The binder covered one face of the target where three kinds of surface met: a patch of acidic side chains, a greasy stretch of helix, and a loop carrying a lysine and a proline. The target was a response regulator receiver domain-containing protein from Desulfocapsaceae, and the binder was a 67-residue minibinder. Every structure and every binding effect described here was computed, not measured in a laboratory.

Target sequence: MKKLLYIEDNEAIRDLVRLILARRNDIEMFEAETGSEGIHLAFTIAPDIILVDITLPDMTGNEVLKQLREQVKTATIPAIAISGNGIDDTRHSSPGFDAYLEKPVNITSIYTTIDSLLS
Starting binder sequence: QSDFEEALEQLVVYAKELREDGEITEEEKREFKELVKKIAKLYGKEMKERGIDAKEFEYNIEKLLYQ

Folding the sequences together gives this model.
Amino acid sequence: MKKLLYIEDNEAIRDLVRLILARRNDIEMFEAETGSEGIHLAFTIAPDIILVDITLPDMTGNEVLKQLREQVKTATIPAIAISGNGIDDTRHSSPGFDAYLEKPVNITSIYTTIDSLLS
Amino acid sequence: QSDFEEALEQLVVYAKELREDGEITEEEKREFKELVKKIAKLYGKEMKERGIDAKEFEYNIEKLLYQ
């Protein structure tokens, strides 16, 4: 069982991604609504992978990544950036993520990306 | 783009993928339909302002599972 943390403030999007990932019986999903909550949960849960929305109410996803990389316990956790902006734009403005996905996410893309980073 | 518009785009993509998946269960379809209702409630004010009837919204999105 792999632990996945999803940091996203939009309740509807969190619910939809939960349905997408619930079709996988090998993933346990945890959720955070803010960057601060996400950083705290990443430290306490030690997830195997983190999905980070770039736009959060208290900080950018880039700041989330920076803080995760600054602590030994969370520094090596693979992180996927999720954004309403194009992947190339997000990669330039928020560098350092292990992968980038554009909203709306589809089942194939999110599964393929998760499997690639956990392999 | 508003939170409602993001949710709507994601709903449409997911509905079409569920329809195309030969292994989707009736429980998964039911869970999707319940989520569509939840979203209609969450954004009811914005939908009303845009002239979107909640029941027509639910029907049209759920119909994507079968078209």

Two binder helices did the work in the starting model. On helix 1, Q10, L11 and Y14 lay along the target's I13, L16, L19 and I20, while E6 paired with the target's K103 and D21 with its R23. On helix 2, L35 sat against the target's D15, L16 and L19, K38 paired with its acidic E11 and D15, and E28 paired with R23. This was the first baseline.

The first design combined L to F at position 18, on helix 1, with I to V at position 24, in the loop between the helices. Both old residues only grazed the target's R23. If the two edits were made together, binding to the target was predicted to be poorer, so the baseline stayed. F18 reached R23 and I107, V24 still grazed R23, and the binder's E28 lost its side-chain contact with R23. The contacts do not clearly explain the drop.

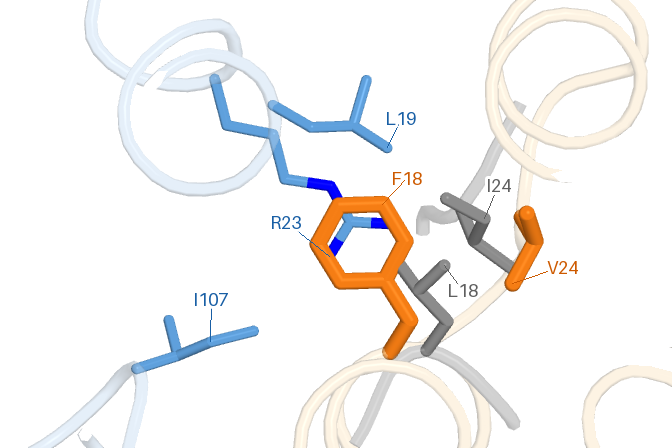
L to F at position 18 and I to V at position 24, near the target's L19, R23 and I107 (old side chains gray, new ones orange, target residues blue). These views use one predicted model apiece and draw its polar contacts as dashes; the text follows the consensus of the predictions, so the two can differ.

Next came E to A at position 9, on helix 1, where the glutamate skimmed the target's P104. For this binder, the edit was predicted to be binding-neutral, and the baseline was kept. A9 settled against P104. A small nonpolar side chain probably suits proline about as well as a glutamate that had no charged partner.

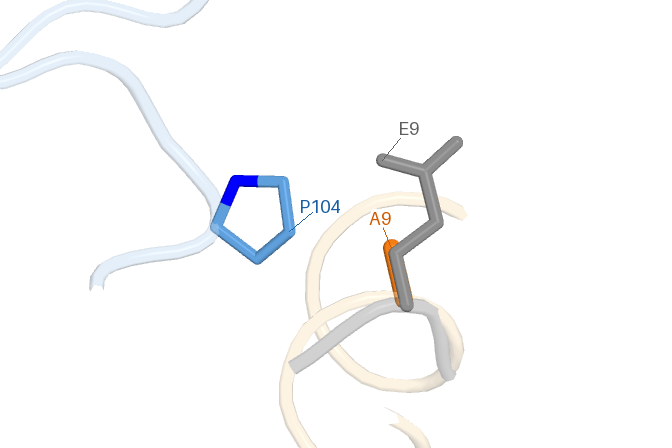
E to A at position 9, beside the target's P104.

The following design paired E to Q at position 9 with E to N at position 28. E9 skimmed P104, while E28, on helix 2, held a salt bridge with the target's R23. Judged against the baseline, the pair was predicted to confer diminished binding, and it was dropped. Q9 rested on P104, but N28 had no lasting contact. Losing a negative charge opposite R23 is a likely cause, though the two edits were not separated.

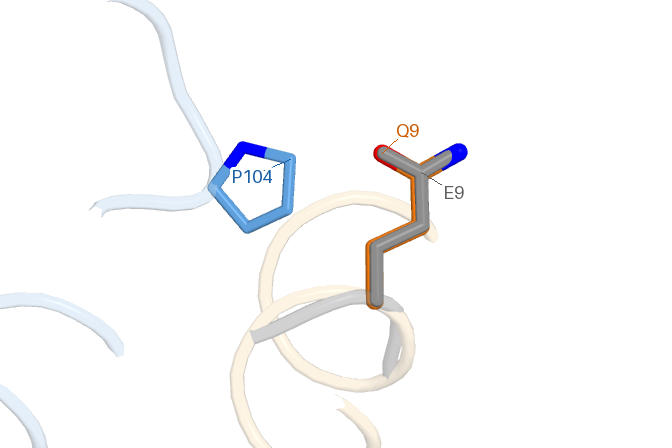
E to Q at position 9, beside the target's P104.

K to V at position 38, on helix 2, was tried alone. The lysine had formed salt bridges with the target's E11 and D15. In terms of binding, the edit was predicted to be a step backward from the baseline, which stayed in place. V38 made no steady contact. Valine has no charge to offer two acidic residues, which probably accounts for the loss.

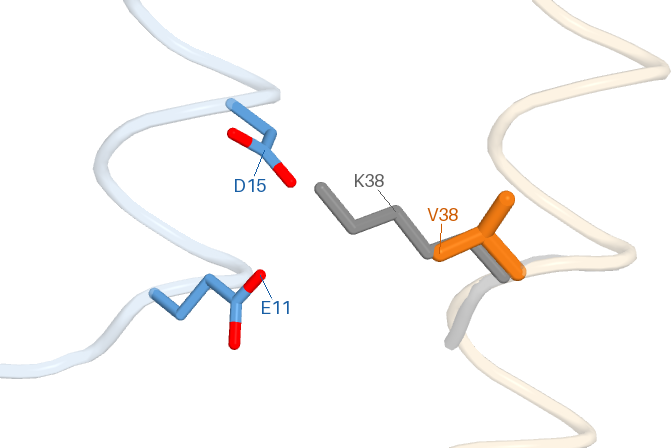
K to V at position 38, facing the target's E11 and D15.

L to N at position 42 came next, further along helix 2, where the leucine leaned on the target's E11. If this edit was made, binding was predicted to be comparable, and the baseline did not change. N42 only brushed E11. The leucine's contact with a charged residue was probably worth little.

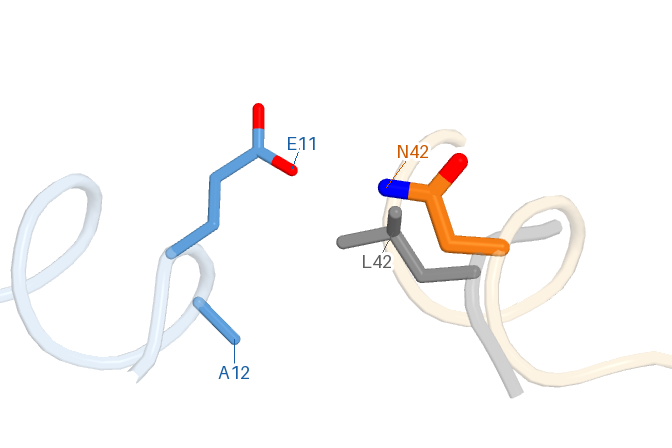
L to N at position 42, near the target's E11 and A12.

Another design joined Y to A at position 14 with L to R at position 35. Y14 had covered the target's L19, I20 and I107 from helix 1, and L35 had covered D15, L16 and L19 from helix 2. For this binder, the combination was predicted to hinder binding badly, and it was set aside. The model no longer placed the binder reliably, so no new contacts can be read from it. Removing a large aromatic and putting a charge near leucines plausibly both hurt, but their shares are unknown.

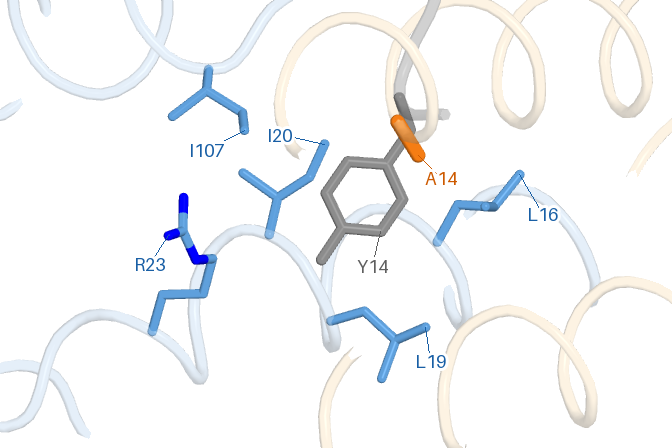
Y to A at position 14, laid onto the earlier design's pose near the target's L16, L19, I20, R23 and I107.

The next pair was D to K at position 21 and L to Y at position 35. D21, on helix 1, had a salt bridge with the target's R23, and L35 had its contacts with D15, L16 and L19. Judged against the baseline, the pair was predicted to confer diminished binding, and it went no further. K21 held nothing steadily, while Y35 kept the leucine's contacts, added A12 and hydrogen-bonded to A12's backbone. The lysine's positive charge opposite R23 may have outweighed those gains.

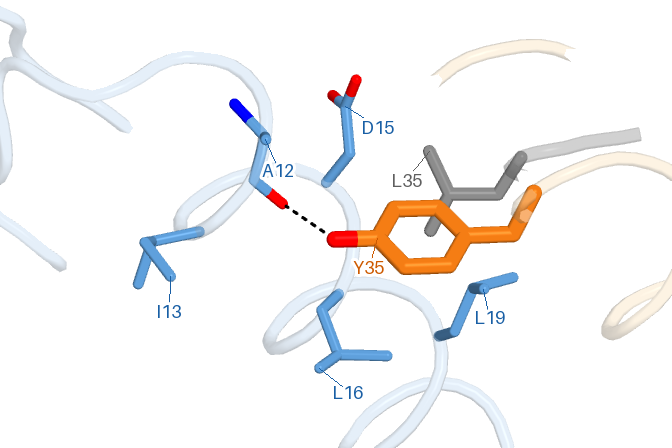
L to Y at position 35, among the target's A12, I13, D15, L16 and L19.

Q to D at position 10 was then combined with E to M at position 28. Q10 had touched the target's I13, L16 and P104 and hydrogen-bonded to the backbone of V105; E28 had its salt bridge with R23. In terms of binding, the pair was predicted to be a large step backward from the baseline, which was retained. D10 kept L16 and P104 but lost I13 and the hydrogen bond, and M28 touched R23 without a charge pair. Those lost polar links probably mattered, though the edits cannot be told apart.

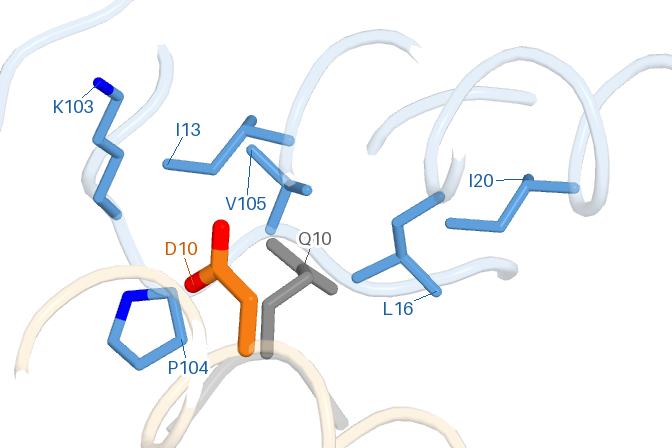
Q to D at position 10, near the target's I13, L16, I20, K103, P104 and V105.

E to D at position 17 was a small change on helix 1. The glutamate had rested on the target's N106 and I107 and hydrogen-bonded to I107's backbone. If this edit was made, binding was predicted to be better, so D17 was carried into the new baseline. The aspartate made the same contacts, and the binder's neighboring L18 now touched R23. That leaves the gain largely unexplained.

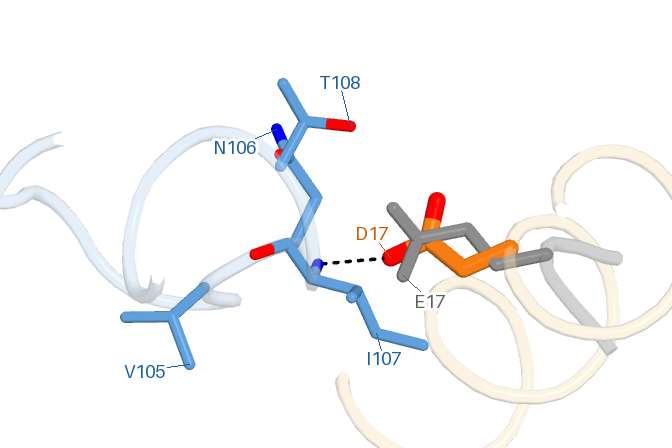
E to D at position 17, near the target's V105, N106, I107 and T108.

Two phenylalanines followed: D to F at position 21 and L to F at position 35. The old residues were the salt-bridge partner of the target's R23 and the leucine over D15, L16 and L19. For this binder, the pair was predicted to hinder binding, and the baseline stayed. F21 covered R23, I107 and Y111, and F35 kept the leucine's contacts and added A12. More contact did not bring a better prediction; the lost charge pair with R23 is one possible reason.

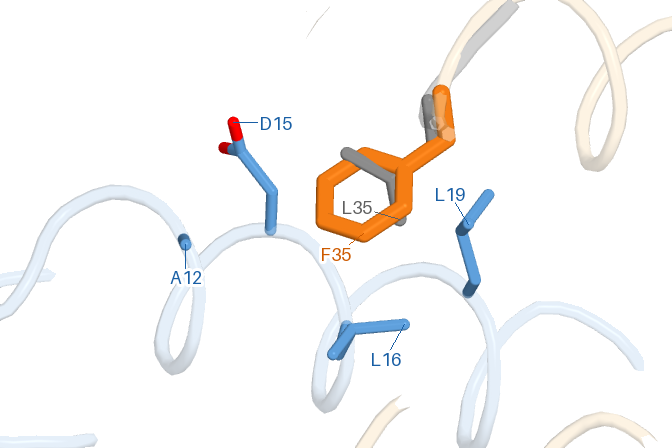
L to F at position 35, against the target's A12, D15, L16 and L19.

The next design made E to Q at position 9 and L to I at position 11, both on helix 1. E9 skimmed the target's P104 and L11 sat on its L16. Judged against the baseline, the pair was predicted to confer no change in binding, and it was not adopted. Q9 and I11 touched the same residues as before, although the binder's E6 lost its contacts with N10, I13 and K103. Isoleucine is as greasy as leucine, which fits the steady result.

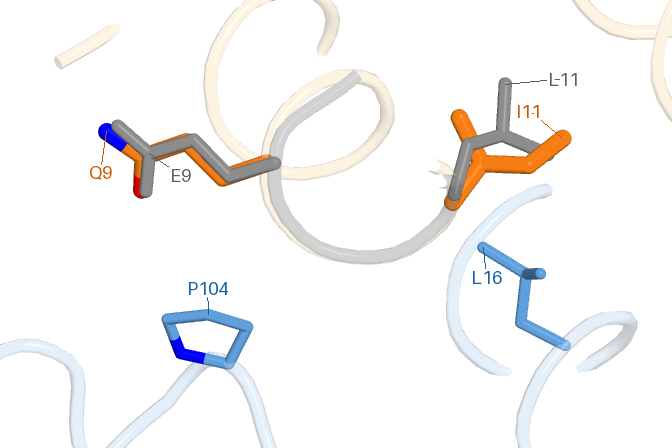
L to I at position 11 and E to Q at position 9, near the target's L16 and P104.

Two methionines were then tried, A to M at position 7 and E to M at position 9. A7 had lightly touched the target's A12, I13 and L16, and E9 its P104. In terms of binding, the pair was predicted to be a large step backward from the baseline, which held. M7 pressed on I13 and M9 still skimmed P104, but the binder's D3, E6 and L11 lost contacts nearby. The bulkier side chain at position 7 may have crowded the helix, though the edits were not tested apart.

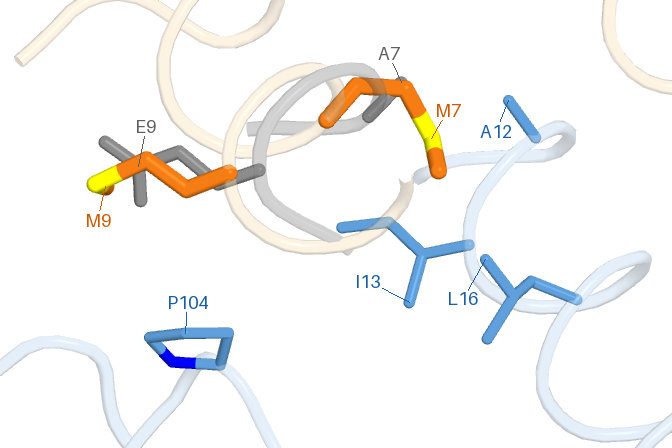
A to M at position 7 and E to M at position 9, near the target's A12, I13, L16 and P104.

On helix 2, L to N at position 35 was joined by K to R at position 38. L35 covered D15, L16 and L19, and K38 paired with E11 and D15. If both edits were made, binding was predicted to be poorer, and neither was kept. N35 still touched L16 and L19; R38 kept D15, lost E11 and came close to the target's own R18. That like-charge approach and a polar residue beside leucines are both plausible causes.

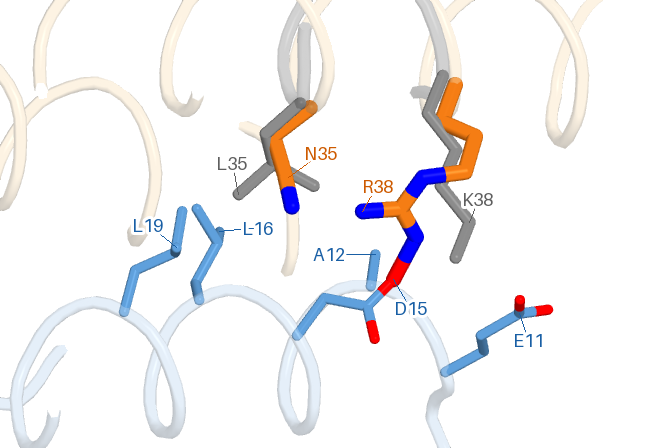
L to N at position 35 and K to R at position 38, near the target's E11, A12, D15, L16 and L19.

D to K at position 3, near the start of helix 1, was paired with L to A at position 35. D3 had touched the target's N10, and L35 its usual D15, L16 and L19. For this binder, the pair was predicted to help binding, so K3 and A35 joined D17 in the baseline. K3 formed a salt bridge with the target's D9, kept N10 and hydrogen-bonded to it through its own backbone, while A35 only grazed L16 and L19. The new charge pair is the likelier source of the gain, but the design does not isolate it.

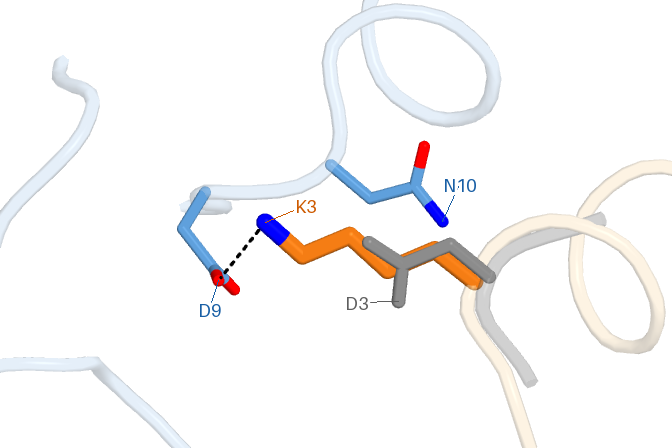
D to K at position 3, beside the target's D9 and N10.

The next design changed helix 2 twice: E to R at position 31 and Y to F at position 43. E31 had rested on the target's L19, and Y43 had hydrogen-bonded to its N10. Judged against the baseline, the pair was predicted to confer improved binding, and R31 and F43 were carried forward. R31 stayed on L19, and F43 gave up the hydrogen bond to sit on A12. A nonpolar ring suits alanine, but the gain cannot be assigned to either edit.

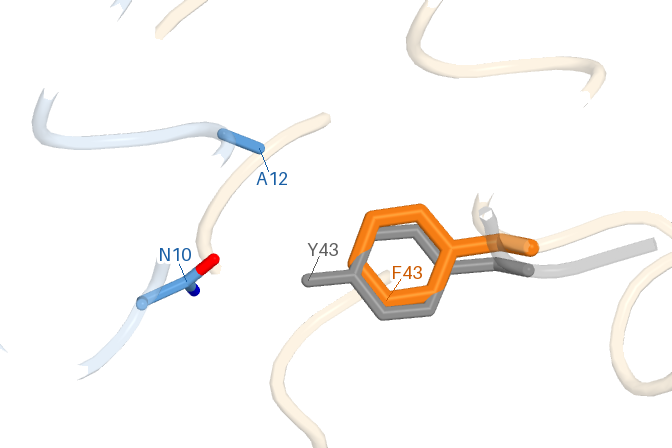
Y to F at position 43, near the target's N10 and A12.

E to D at position 6, on helix 1, was tested alone. The glutamate had a salt bridge with the target's K103, a hydrogen bond to N10 and contact with I13, but also sat near the like-charged E8. In terms of binding, the edit was predicted to be neither a gain nor a loss relative to the baseline, which remained. The shorter D6 only brushed N10 and I13. Easing the repulsion from E8 may have offset the lost contacts.

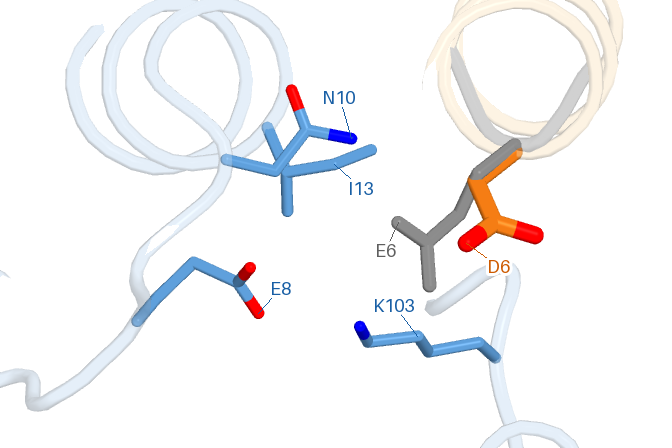
E to D at position 6, near the target's E8, N10, I13 and K103.

Last came D to L at position 21, replacing the salt-bridge partner of the target's R23. If this edit was made, binding was predicted to be comparable, and D21 was kept. L21 lay against R23 and I107. Nonpolar contact with I107 may have made up for the missing charge pair.

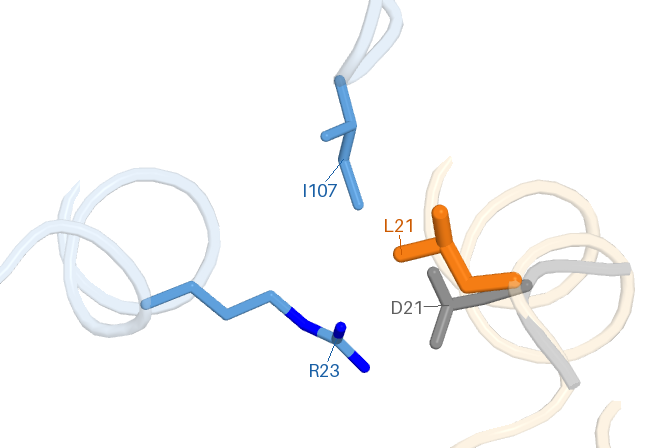
D to L at position 21, near the target's R23 and I107.

The best design was therefore the baseline carrying K3, D17, R31, A35 and F43. It was predicted to bind far better than the start, with a confidently modelled interface.

Final binder sequence: QSKFEEALEQLVVYAKDLREDGEITEEEKRRFKEAVKKIAKLFGKEMKERGIDAKEFEYNIEKLLYQ

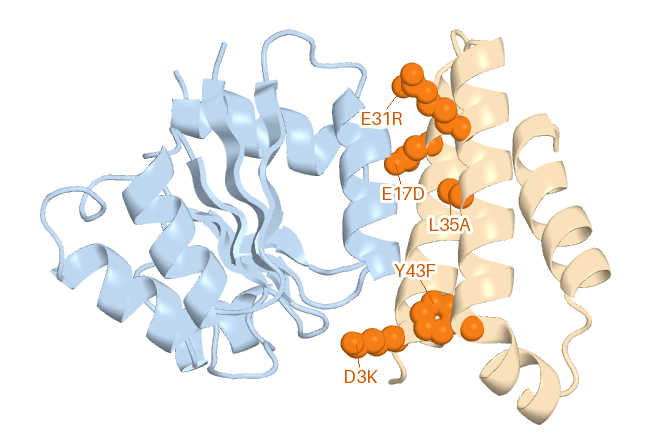
The whole final complex, with the target pale blue, the binder pale orange and the side chains that differ from the start shown as orange spheres.

The predictions favor a binder that answers this target's charges and keeps its greasy center covered. Opposite the target's E11 and D15, position 38 wants a lysine: valine alone cost binding, and arginine did poorly alongside another edit. A positive charge at position 3 looks promising beside D9, though it was tested only with A35. Near R23, position 28 seems to want its glutamate, since both replacements fell in designs that did worse. Position 21 is looser: leucine matched aspartate, while lysine and phenylalanine appeared only in poorer pairs.

Along the helix, Y14 and Q10 look worth keeping, the first for its aromatic cover of L19, I20 and I107, the second for its reach to the backbone of V105, although each was changed only in a pair. Position 11 needs a greasy side chain, and isoleucine seemed to serve as well as leucine. Position 17 favors aspartate, and position 43 may favor phenylalanine over A12. Positions 6, 9 and 42 tolerated change, so they carry less of the interface.

What to avoid is bulk at position 7, with some doubt, and the assumption that more contact is better. At position 35, tyrosine and phenylalanine touched more of the target in designs that fared worse, while small alanine sat in one that fared better.